We start with an antibody Fv set against a predicted transcriptional regulator from Paenibacillus, or possibly one domain of it. Every structure and outcome here comes from a structural model, so treat them as plausible predictions that no experiment has checked.

Target: MGMTVIKTMGELIQDTRRALDITLTQLSEMSGIPKGTISKIEKGDVKRPEFETIRPLAMVLKIPLETLIDYYIETGLLINQQNTI

Starting design: VH: QVQLQQSGPRLVRPSQTLSLTCAISGDSVSNSKVTWSWIRQSPSRGLEWLGRTFIIGFVRNDYAVSVKSRITVNPDTSRNQFTLQLNSVTPEDTALYYCARASPPDPDASRKVFDYWGQGTLVTVSS VL: QSALTQPASVSGSPGQSITISCTGTSSDILSSDYVNWYQQHPDKAPKVLLYEVSKRPSGVSSRFSGSKSGNTASLTISGLQAEDQADYHCSSPLDISTLVFGGGTKLTVL

A model of the two together, with the target as the first chain:
């Protein structure tokens, strides 16, 4: 299923976390990612979050892997930058 | 102003599928700030949360362990509603069924509350 | 059987204070401050009374207060009134994906 991406990766993480009623502290403890790093990712302060940082967050939040990959492809994060001319 | 209107049959035979619909007015099933739940109530078990659906760039469904193998909850954005399907029912599934919205009670709340409920549907499972 | 235990019934006289308990059956439930309380009058859907242990939504009387100590959350109703006669339910997350209600408590105003 193709997804129309209207959210950034950070917004996807934050919206999912909030929908599940999970605090930043709880997500940090369950994922092993530092709370400050999660906060920066959610706010969009990390421009190119590494997939290996996002993956543990997505696993805890039960975001489908294909959704995560589609976000990276559609936003150009897997390719290092947009290739649109 | 949000209203949840339930519909569906009140009598279901054992082994059949219980199907209920919750129509939403005053909000959208695709509202990414809320979740949509089915909850049932019986004298012997009290309130029992069954599952939820919500949409946040993908459809997410969560189900209580006790019914996980038999339940499906689906949103329908075109009709602005969500449904419950509970397969293979037994008389122990006899209960008053509610749909409910969970929403933050204030902008800074860390938790959602069930702020709007449907009118309830008493479903009897009997031969 | 619910992971949250409430007394089946409590009673009190007008003007008194009563407390309804909600105790988790494992140390992981109620380990956080995410307990909600709902009031339910006969033939009506539940109505939120308190959230996050002790916070009151707009329109809920200050006679309703909440607290948590260890694995037990408590709802206290002071200045008991006839209209407080209802069922009271606690709820809490069970894990990151699911939640649970307590068994419910019937409050009788004598």
């Amino acid at each position: 299923m193709g997804m129309t991406v209207i959210k950034t990766m950070g917004e996807l993480i934050q919206d999912t976390r909030r929908a599940l009623d999970i605090t930043l502290t709880q997500l940090s403890e369950m994922s092993g990612i530092p709370k400050g790093t999660i906060s920066k990712i959610e706010k969009g302060d990390v421009k190119r979050p590494e997939f290996e940082t996002i993956r543990p967050l997505a696993m805890v939040l039960k975001i489908p892997l294909e959704t995560l990959i589609d976000y990276y492809i559609e936003t150009g994060l897997l390719i290092n930058q947009q290739n649109t001319i | 102003q949000v209203q949840l209107q339930q519909s569906g049959p009140r009598l279901v035979r054992p082994s059949q599928t219980l199907s209920l619909t919750c129509a939403i007015s005053g909000d959208s099933v695709s509202n990414s700030k809320v979740t949509w739940s089915w909850i049932r109530q019986s004298p012997s078990r009290g309130l029992e949360w069954l599952g939820r659906t919500f949409i946040i760039g993908f459809v997410r469904n969560d189900y209580a362990v006790s019914v996980k193998s038999r339940i499906t909850v689906n949103p329908d954005t075109s009709r602005n509603q969500f449904t419950l399907q509970l397969n293979s029912v037994t008389p122990e599934d006899t209960a008053l069924y509610y749909c409910a919205r969970a929403s933050p009670p204030d902008p800074d709340a860390s938790r959602k509350v069930f702020d709007y409920w449907g009118q309830g549907t008493l479903v009897t499972v009997s031969s | 059987q619910s992971a949250l235990t409430q007394p089946a019934s409590v009673s009190g006289s007008p003007g008194q204070s009563i407390t309804i308990s909600c105790t988790g059956t494992s140390s992981d439930i109620l380990s956080s401050d995410y307990v909600n309380w709902y009031q339910q009058h006969p033939d009506k859907a539940p109505k939120v009374l308190l959230y996050e242990v002790s916070k009151r939504p707009s329109g809920v009387s200050s006679r309703f207060s909440g607290s948590k100590s260890g694995n037990t959350a408590s709802l206290t109703i002071s200045g008991l009134q006839a209209e407080d006669q209802a069922d009271y339910h606690c709820s809490s997350p069970l894990d990151i994906s699911t939640l649970v209600f307590g068994g419910g408590t019937k409050l009788t105003v004598l």

HC and LC mark the binder's heavy and light chains, each numbered sequentially rather than by an antibody scheme.

In CDR-H2, HC Phe58 rests against target Leu12, Ile63, Pro64 and Thr67. HC Phe54 covers target Ala19 and Leu20, and HC Ile56 meets target Thr16. HC Arg60 lies along target Leu20 and Lys62 and hydrogen-bonds to the Leu61 backbone. CDR-H3 gathers around target Asp21, while LC Tyr34 touches target Thr23 and LC Ile96 reaches target Ile22, Met30 and Val60. This is our first working design.

## Design 1: HC 58

We begin with HC p.Phe58Leu, which is predicted to weaken binding. Leucine is hydrophobic too, but probably covers less of the patch around target Leu12 and Ile63 than the ring does. The model cannot place this variant reliably, so its contacts are unknown.

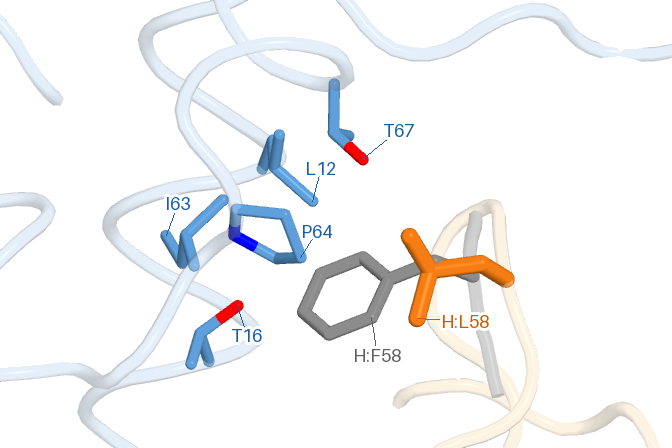
HC p.Phe58Leu, with the old side chain gray, the new one orange, and target residues including Leu12, Ile63 and Pro64 blue. Here and below, any dashes link polar atoms that lie close in one sampled model; the text follows the consensus of the predictions, so the two can differ.

## Design 2: HC 60

HC p.Arg60Met is computed to be unfavorable. Methionine is long and flexible but cannot donate arginine's hydrogen bond to the target Leu61 backbone. Without a dependable structure, that explanation remains an inference.

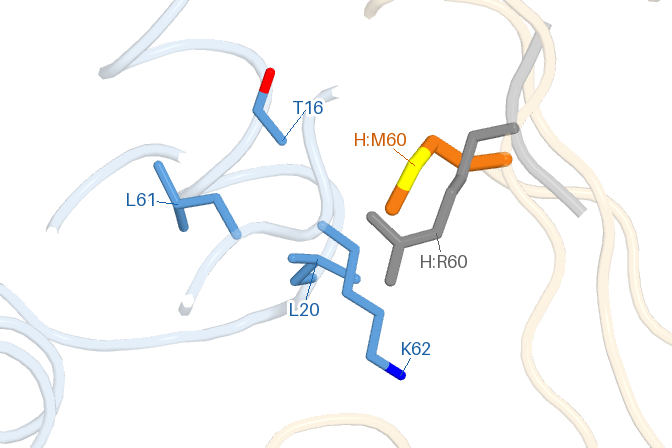
HC p.Arg60Met beside target Leu20, Leu61 and Lys62.

## Design 3: HC 32

With HC p.Ser32Trp, predicted binding is about the same. This CDR-H1 serine only grazes target Lys7, whereas tryptophan leans on Asp15. However, HC Lys112 loses its packing against target Ala19 and its backbone hydrogen bond to Asp21, perhaps cancelling the gain. Serine stays.

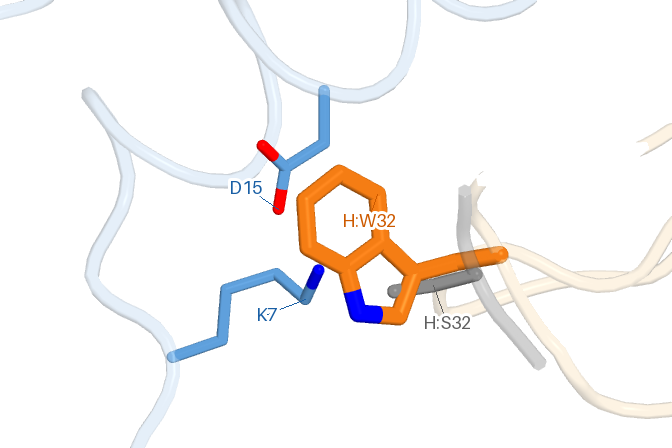
HC p.Ser32Trp with target Lys7 and Asp15.

## Design 4: HC 60

The HC p.Arg60Lys variant is predicted to bind more weakly, and its placement is uncertain. Lysine keeps the positive charge, so charge alone seems insufficient. Arginine's longer reach and flat guanidinium group may better suit the target Leu61 backbone.

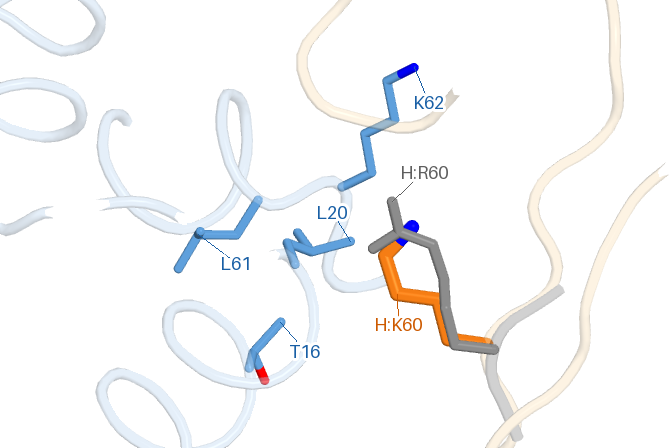
HC p.Arg60Lys near target Leu20, Leu61 and Lys62.

## Design 5: HC 60

HC p.Arg60Glu is predicted to weaken binding greatly. Target Lys62 might seem to invite an acid, but glutamate is shorter and cannot donate a hydrogen bond to a backbone carbonyl. No trustworthy structure emerges to check this reading.

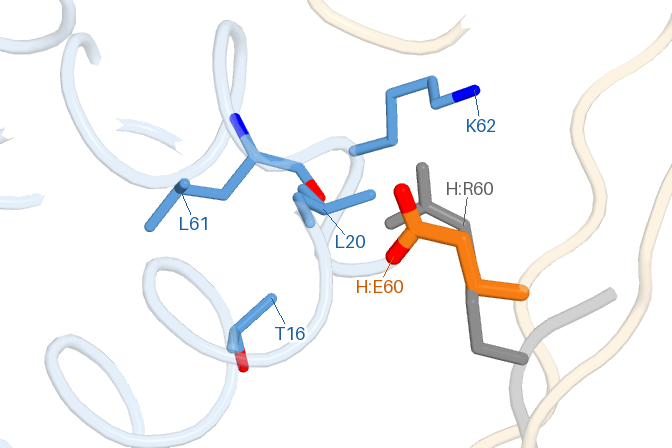
HC p.Arg60Glu with target Leu20, Leu61 and Lys62.

## Design 6: HC 57

Next, HC p.Gly57Leu is computed to be unfavorable. The glycine hardly reaches target Lys7, and the variant has no reliable placement. Leucine might crowd the interface, or CDR-H2 might need glycine's backbone freedom.

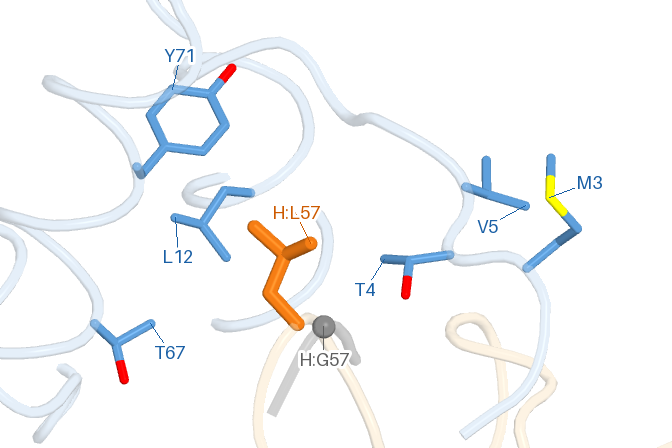
HC p.Gly57Leu with target Val5, Leu12, Thr67 and Tyr71.

## Design 7: HC 60 and LC 97

Pairing HC p.Arg60Lys with LC p.Ser97Arg gives a design predicted to bind far more weakly. LC Ser97 hydrogen-bonds to target Lys62, so arginine there could bring like charges together. The model leaves the arrangement unresolved, and we never see the LC edit alone.

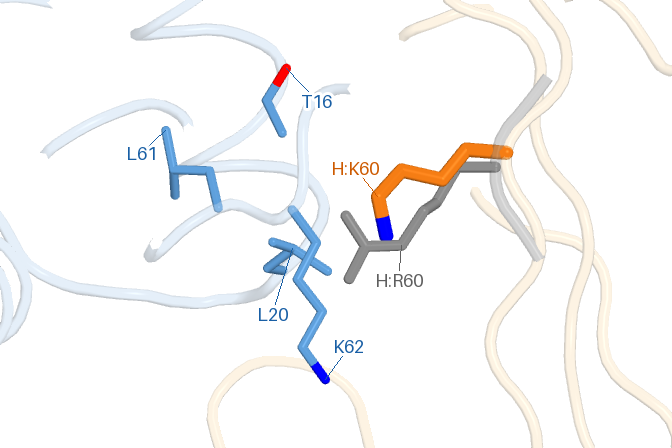
HC p.Arg60Lys, overlaid on the earlier design's pose, with target Leu20, Leu61 and Lys62.

## Design 8: HC 56

HC p.Ile56Val is predicted to strengthen binding greatly. Isoleucine touches target Thr16, while valine, one carbon smaller, sits against both Asp15 and Thr16. The shorter branched side chain may let CDR-H2 settle more snugly on this helix. Valine enters the working design.

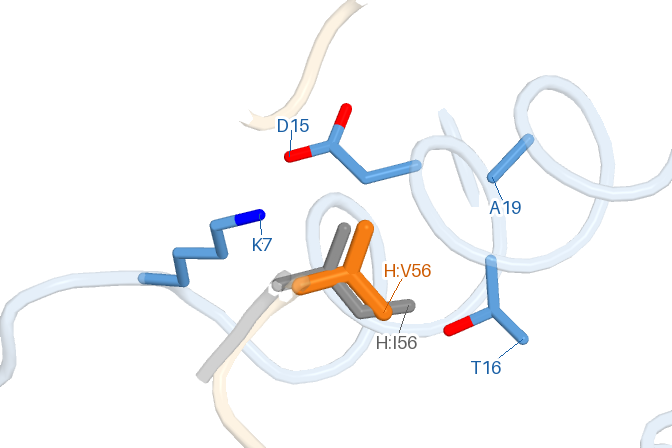
HC p.Ile56Val beside target Asp15, Thr16 and Ala19.

## Design 9: LC 96

In CDR-L3, LC p.Ile96Pro is computed to be unfavorable. In the working design isoleucine now rests on target Ile22, and proline does the same, so the contacts don't explain the result. Proline's rigid backbone may suit the loop poorly.

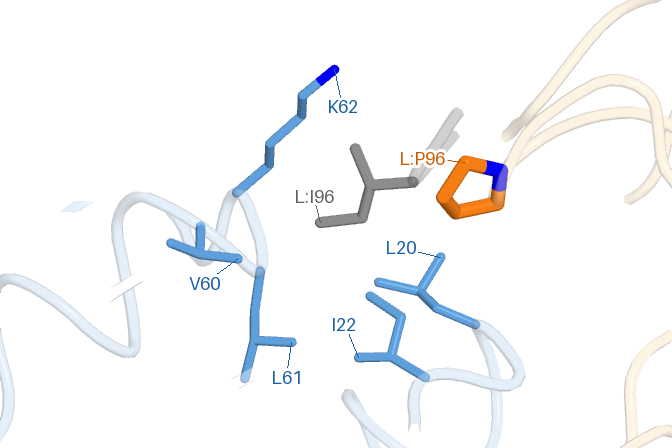
LC p.Ile96Pro with target Leu20, Ile22 and Val60.

## Design 10: HC 58

We return to HC p.Phe58Leu, now alongside HC Val56, and it is predicted to weaken binding sharply. Leucine keeps target Pro64 but gives up Leu12, Ile63 and Thr67, and HC Arg60 slips off target Leu20. New hydrogen bonds elsewhere, to target Asp15 and the Ala19 backbone, apparently cannot make up for this. The ring's breadth seems to matter, and phenylalanine stays.

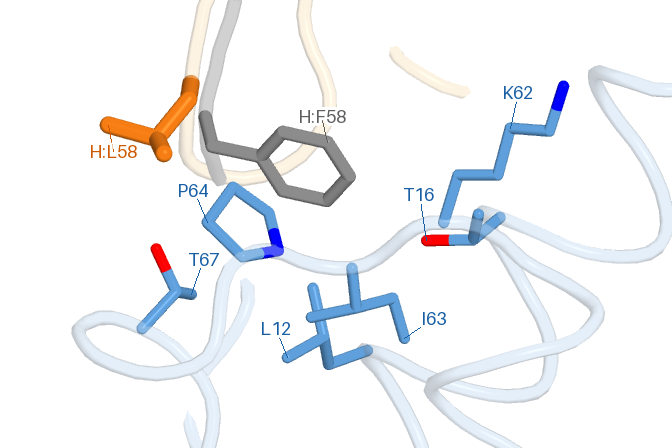
HC p.Phe58Leu among target Leu12, Ile63, Pro64 and Thr67.

## Design 11: HC 112

With HC p.Lys112Asn, the Fv is predicted to bind more tightly. Lysine forms a salt bridge with target Asp21 and hydrogen-bonds to the Arg18 and Ala19 backbones. Asparagine keeps the Ala19 bond, and both touches and hydrogen-bonds to Asp21.

Elsewhere, HC Ser32 and HC Lys33 engage target Asp15, though the latter also nears the like-charged target Lys7. HC Arg60 moves away from target Lys62, and HC Arg111 stops packing against target Asp21. The benefit may therefore come from a wider resettling around a compact polar residue. We carry asparagine forward.

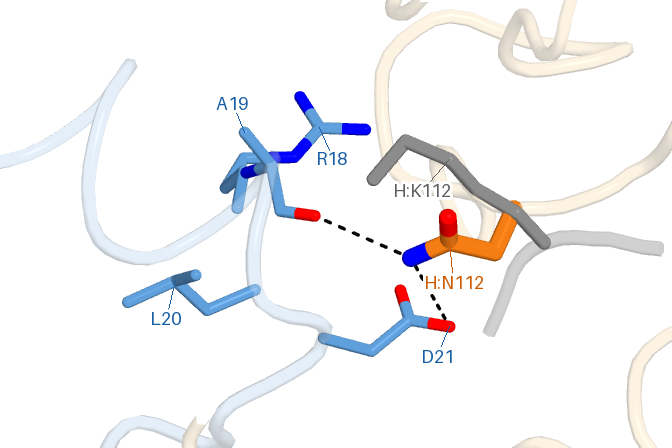
HC p.Lys112Asn beside target Arg18, Ala19 and Asp21.

## Design 12: HC 58 and LC 32

Together, HC p.Phe58Tyr and LC p.Ser32Pro leave predicted binding essentially unchanged. Tyrosine covers the same patch as phenylalanine, and proline settles against target Gln26, which serine only brushes. Meanwhile, packing is lost between HC Phe54 and target Leu20, and between HC Lys33 and target Asp15. Either ring seems acceptable, although the edits could mask each other. Neither is kept.

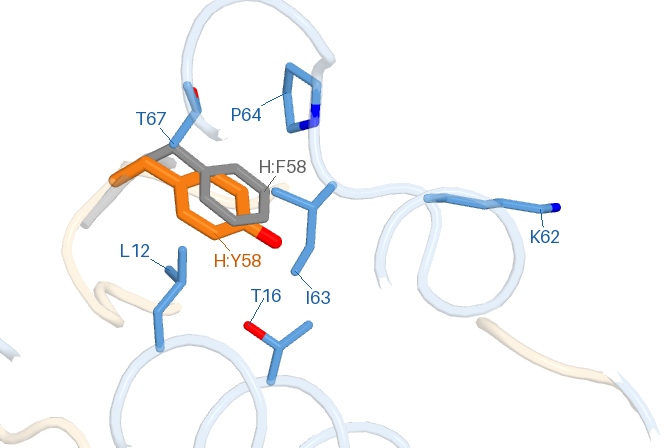
HC p.Phe58Tyr among target Leu12, Ile63, Pro64 and Thr67.

## Design 13: HC 108 and LC 34

The combination of HC p.Asp108Thr and LC p.Tyr34Lys is computed to be strongly unfavorable. Tyrosine lies against target Asp21 and Thr23, while lysine retains only Asp21. HC Asp108 skims target Arg18, and threonine makes no lasting contact. Nearby, HC Ala109 loses its backbone hydrogen bond to target Arg18, and HC Arg111 its salt bridge with target Asp15. Either edit could be responsible, and both are dropped.

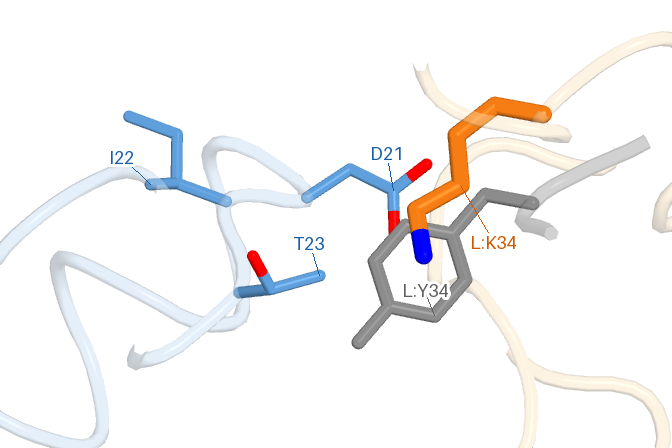
LC p.Tyr34Lys with target Asp21, Ile22 and Thr23.

## Design 14: HC 110 and LC 34

HC p.Ser110Glu together with LC p.Tyr34Leu is predicted to strengthen binding. Glutamate trades serine's hydrogen bond to target Asp21 for packing against Thr23. Leucine keeps tyrosine's contact with target Thr23 and releases Asp21.

HC Arg111 now switches its salt bridge from target Asp15 to Asp21 and leaves the like-charged Arg18, while HC Arg52 gains contact with target Leu20. Perhaps the pair makes room at Asp21 for a better charge partner, but we cannot credit either edit alone. Both join the working design.

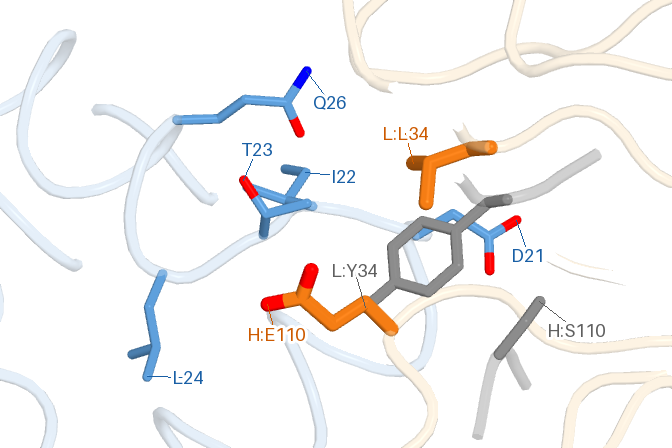
LC p.Tyr34Leu and HC p.Ser110Glu around target Asp21, Thr23 and Leu24.

## Design 15: LC 96

LC p.Ile96Met is computed to be roughly neutral. Both side chains lie against target Ile22 and Met30, suggesting that either supplies the hydrophobic surface needed. HC Glu110 gains a hydrogen bond to the target Leu24 backbone without evident benefit, and isoleucine stays.

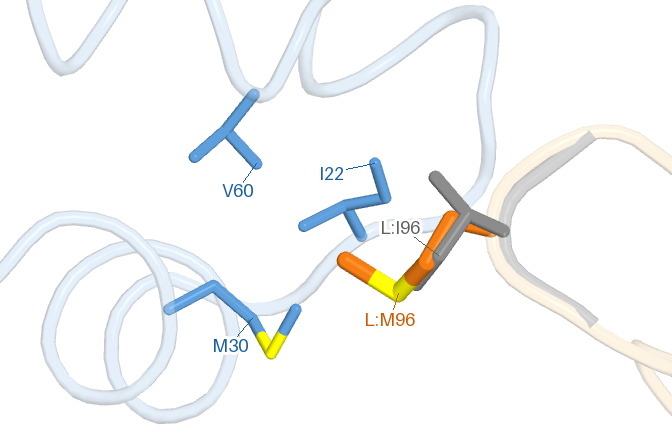
LC p.Ile96Met beside target Ile22, Met30 and Val60.

## What the predictions favor

Design 14 ranks highest in the series, carrying HC p.Ile56Val, HC p.Ser110Glu, HC p.Lys112Asn and LC p.Tyr34Leu. It is predicted to bind far more tightly than the start, and its interface is modelled with confidence.

Final design: VH: QVQLQQSGPRLVRPSQTLSLTCAISGDSVSNSKVTWSWIRQSPSRGLEWLGRTFIVGFVRNDYAVSVKSRITVNPDTSRNQFTLQLNSVTPEDTALYYCARASPPDPDAERNVFDYWGQGTLVTVSS VL: QSALTQPASVSGSPGQSITISCTGTSSDILSSDLVNWYQQHPDKAPKVLLYEVSKRPSGVSSRFSGSKSGNTASLTISGLQAEDQADYHCSSPLDISTLVFGGGTKLTVL

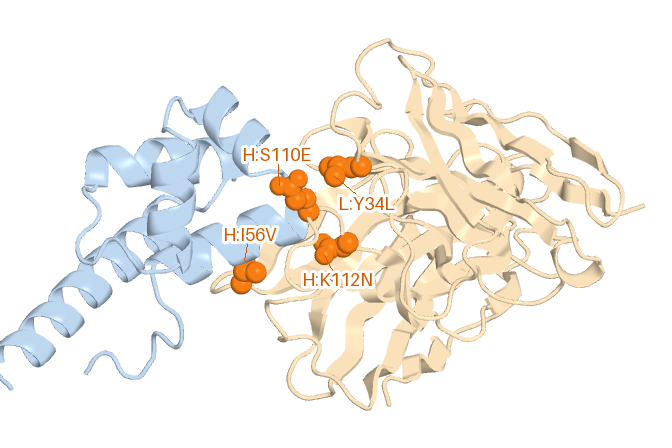
The final complex, with the target pale blue, the binder pale orange, and side chains that differ from the start as orange spheres.

So what does this target want? In CDR-H2, the predictions favor an aromatic ring at HC 58 across target Leu12, Ile63, Pro64 and Thr67, a compact valine at HC 56 against the helix, and arginine at HC 60 reaching the target Leu61 backbone. HC Phe54 covers target Ala19 and Leu20, though no edit tests it.

Around target Asp21, they favor a hydrogen-bonding asparagine at HC 112, with HC Arg111 supplying the salt bridge. HC Glu110 and LC Leu34 are favored as a pair against target Thr23, and either isoleucine or methionine at LC 96 suits target Ile22 and Met30.

The predictions argue against leucine at HC 57 or HC 58, proline at LC 96, and methionine, lysine or especially glutamate at HC 60. Arginine at LC 97, lysine at LC 34 and threonine at HC 108 also call for caution, though each is seen only alongside another edit.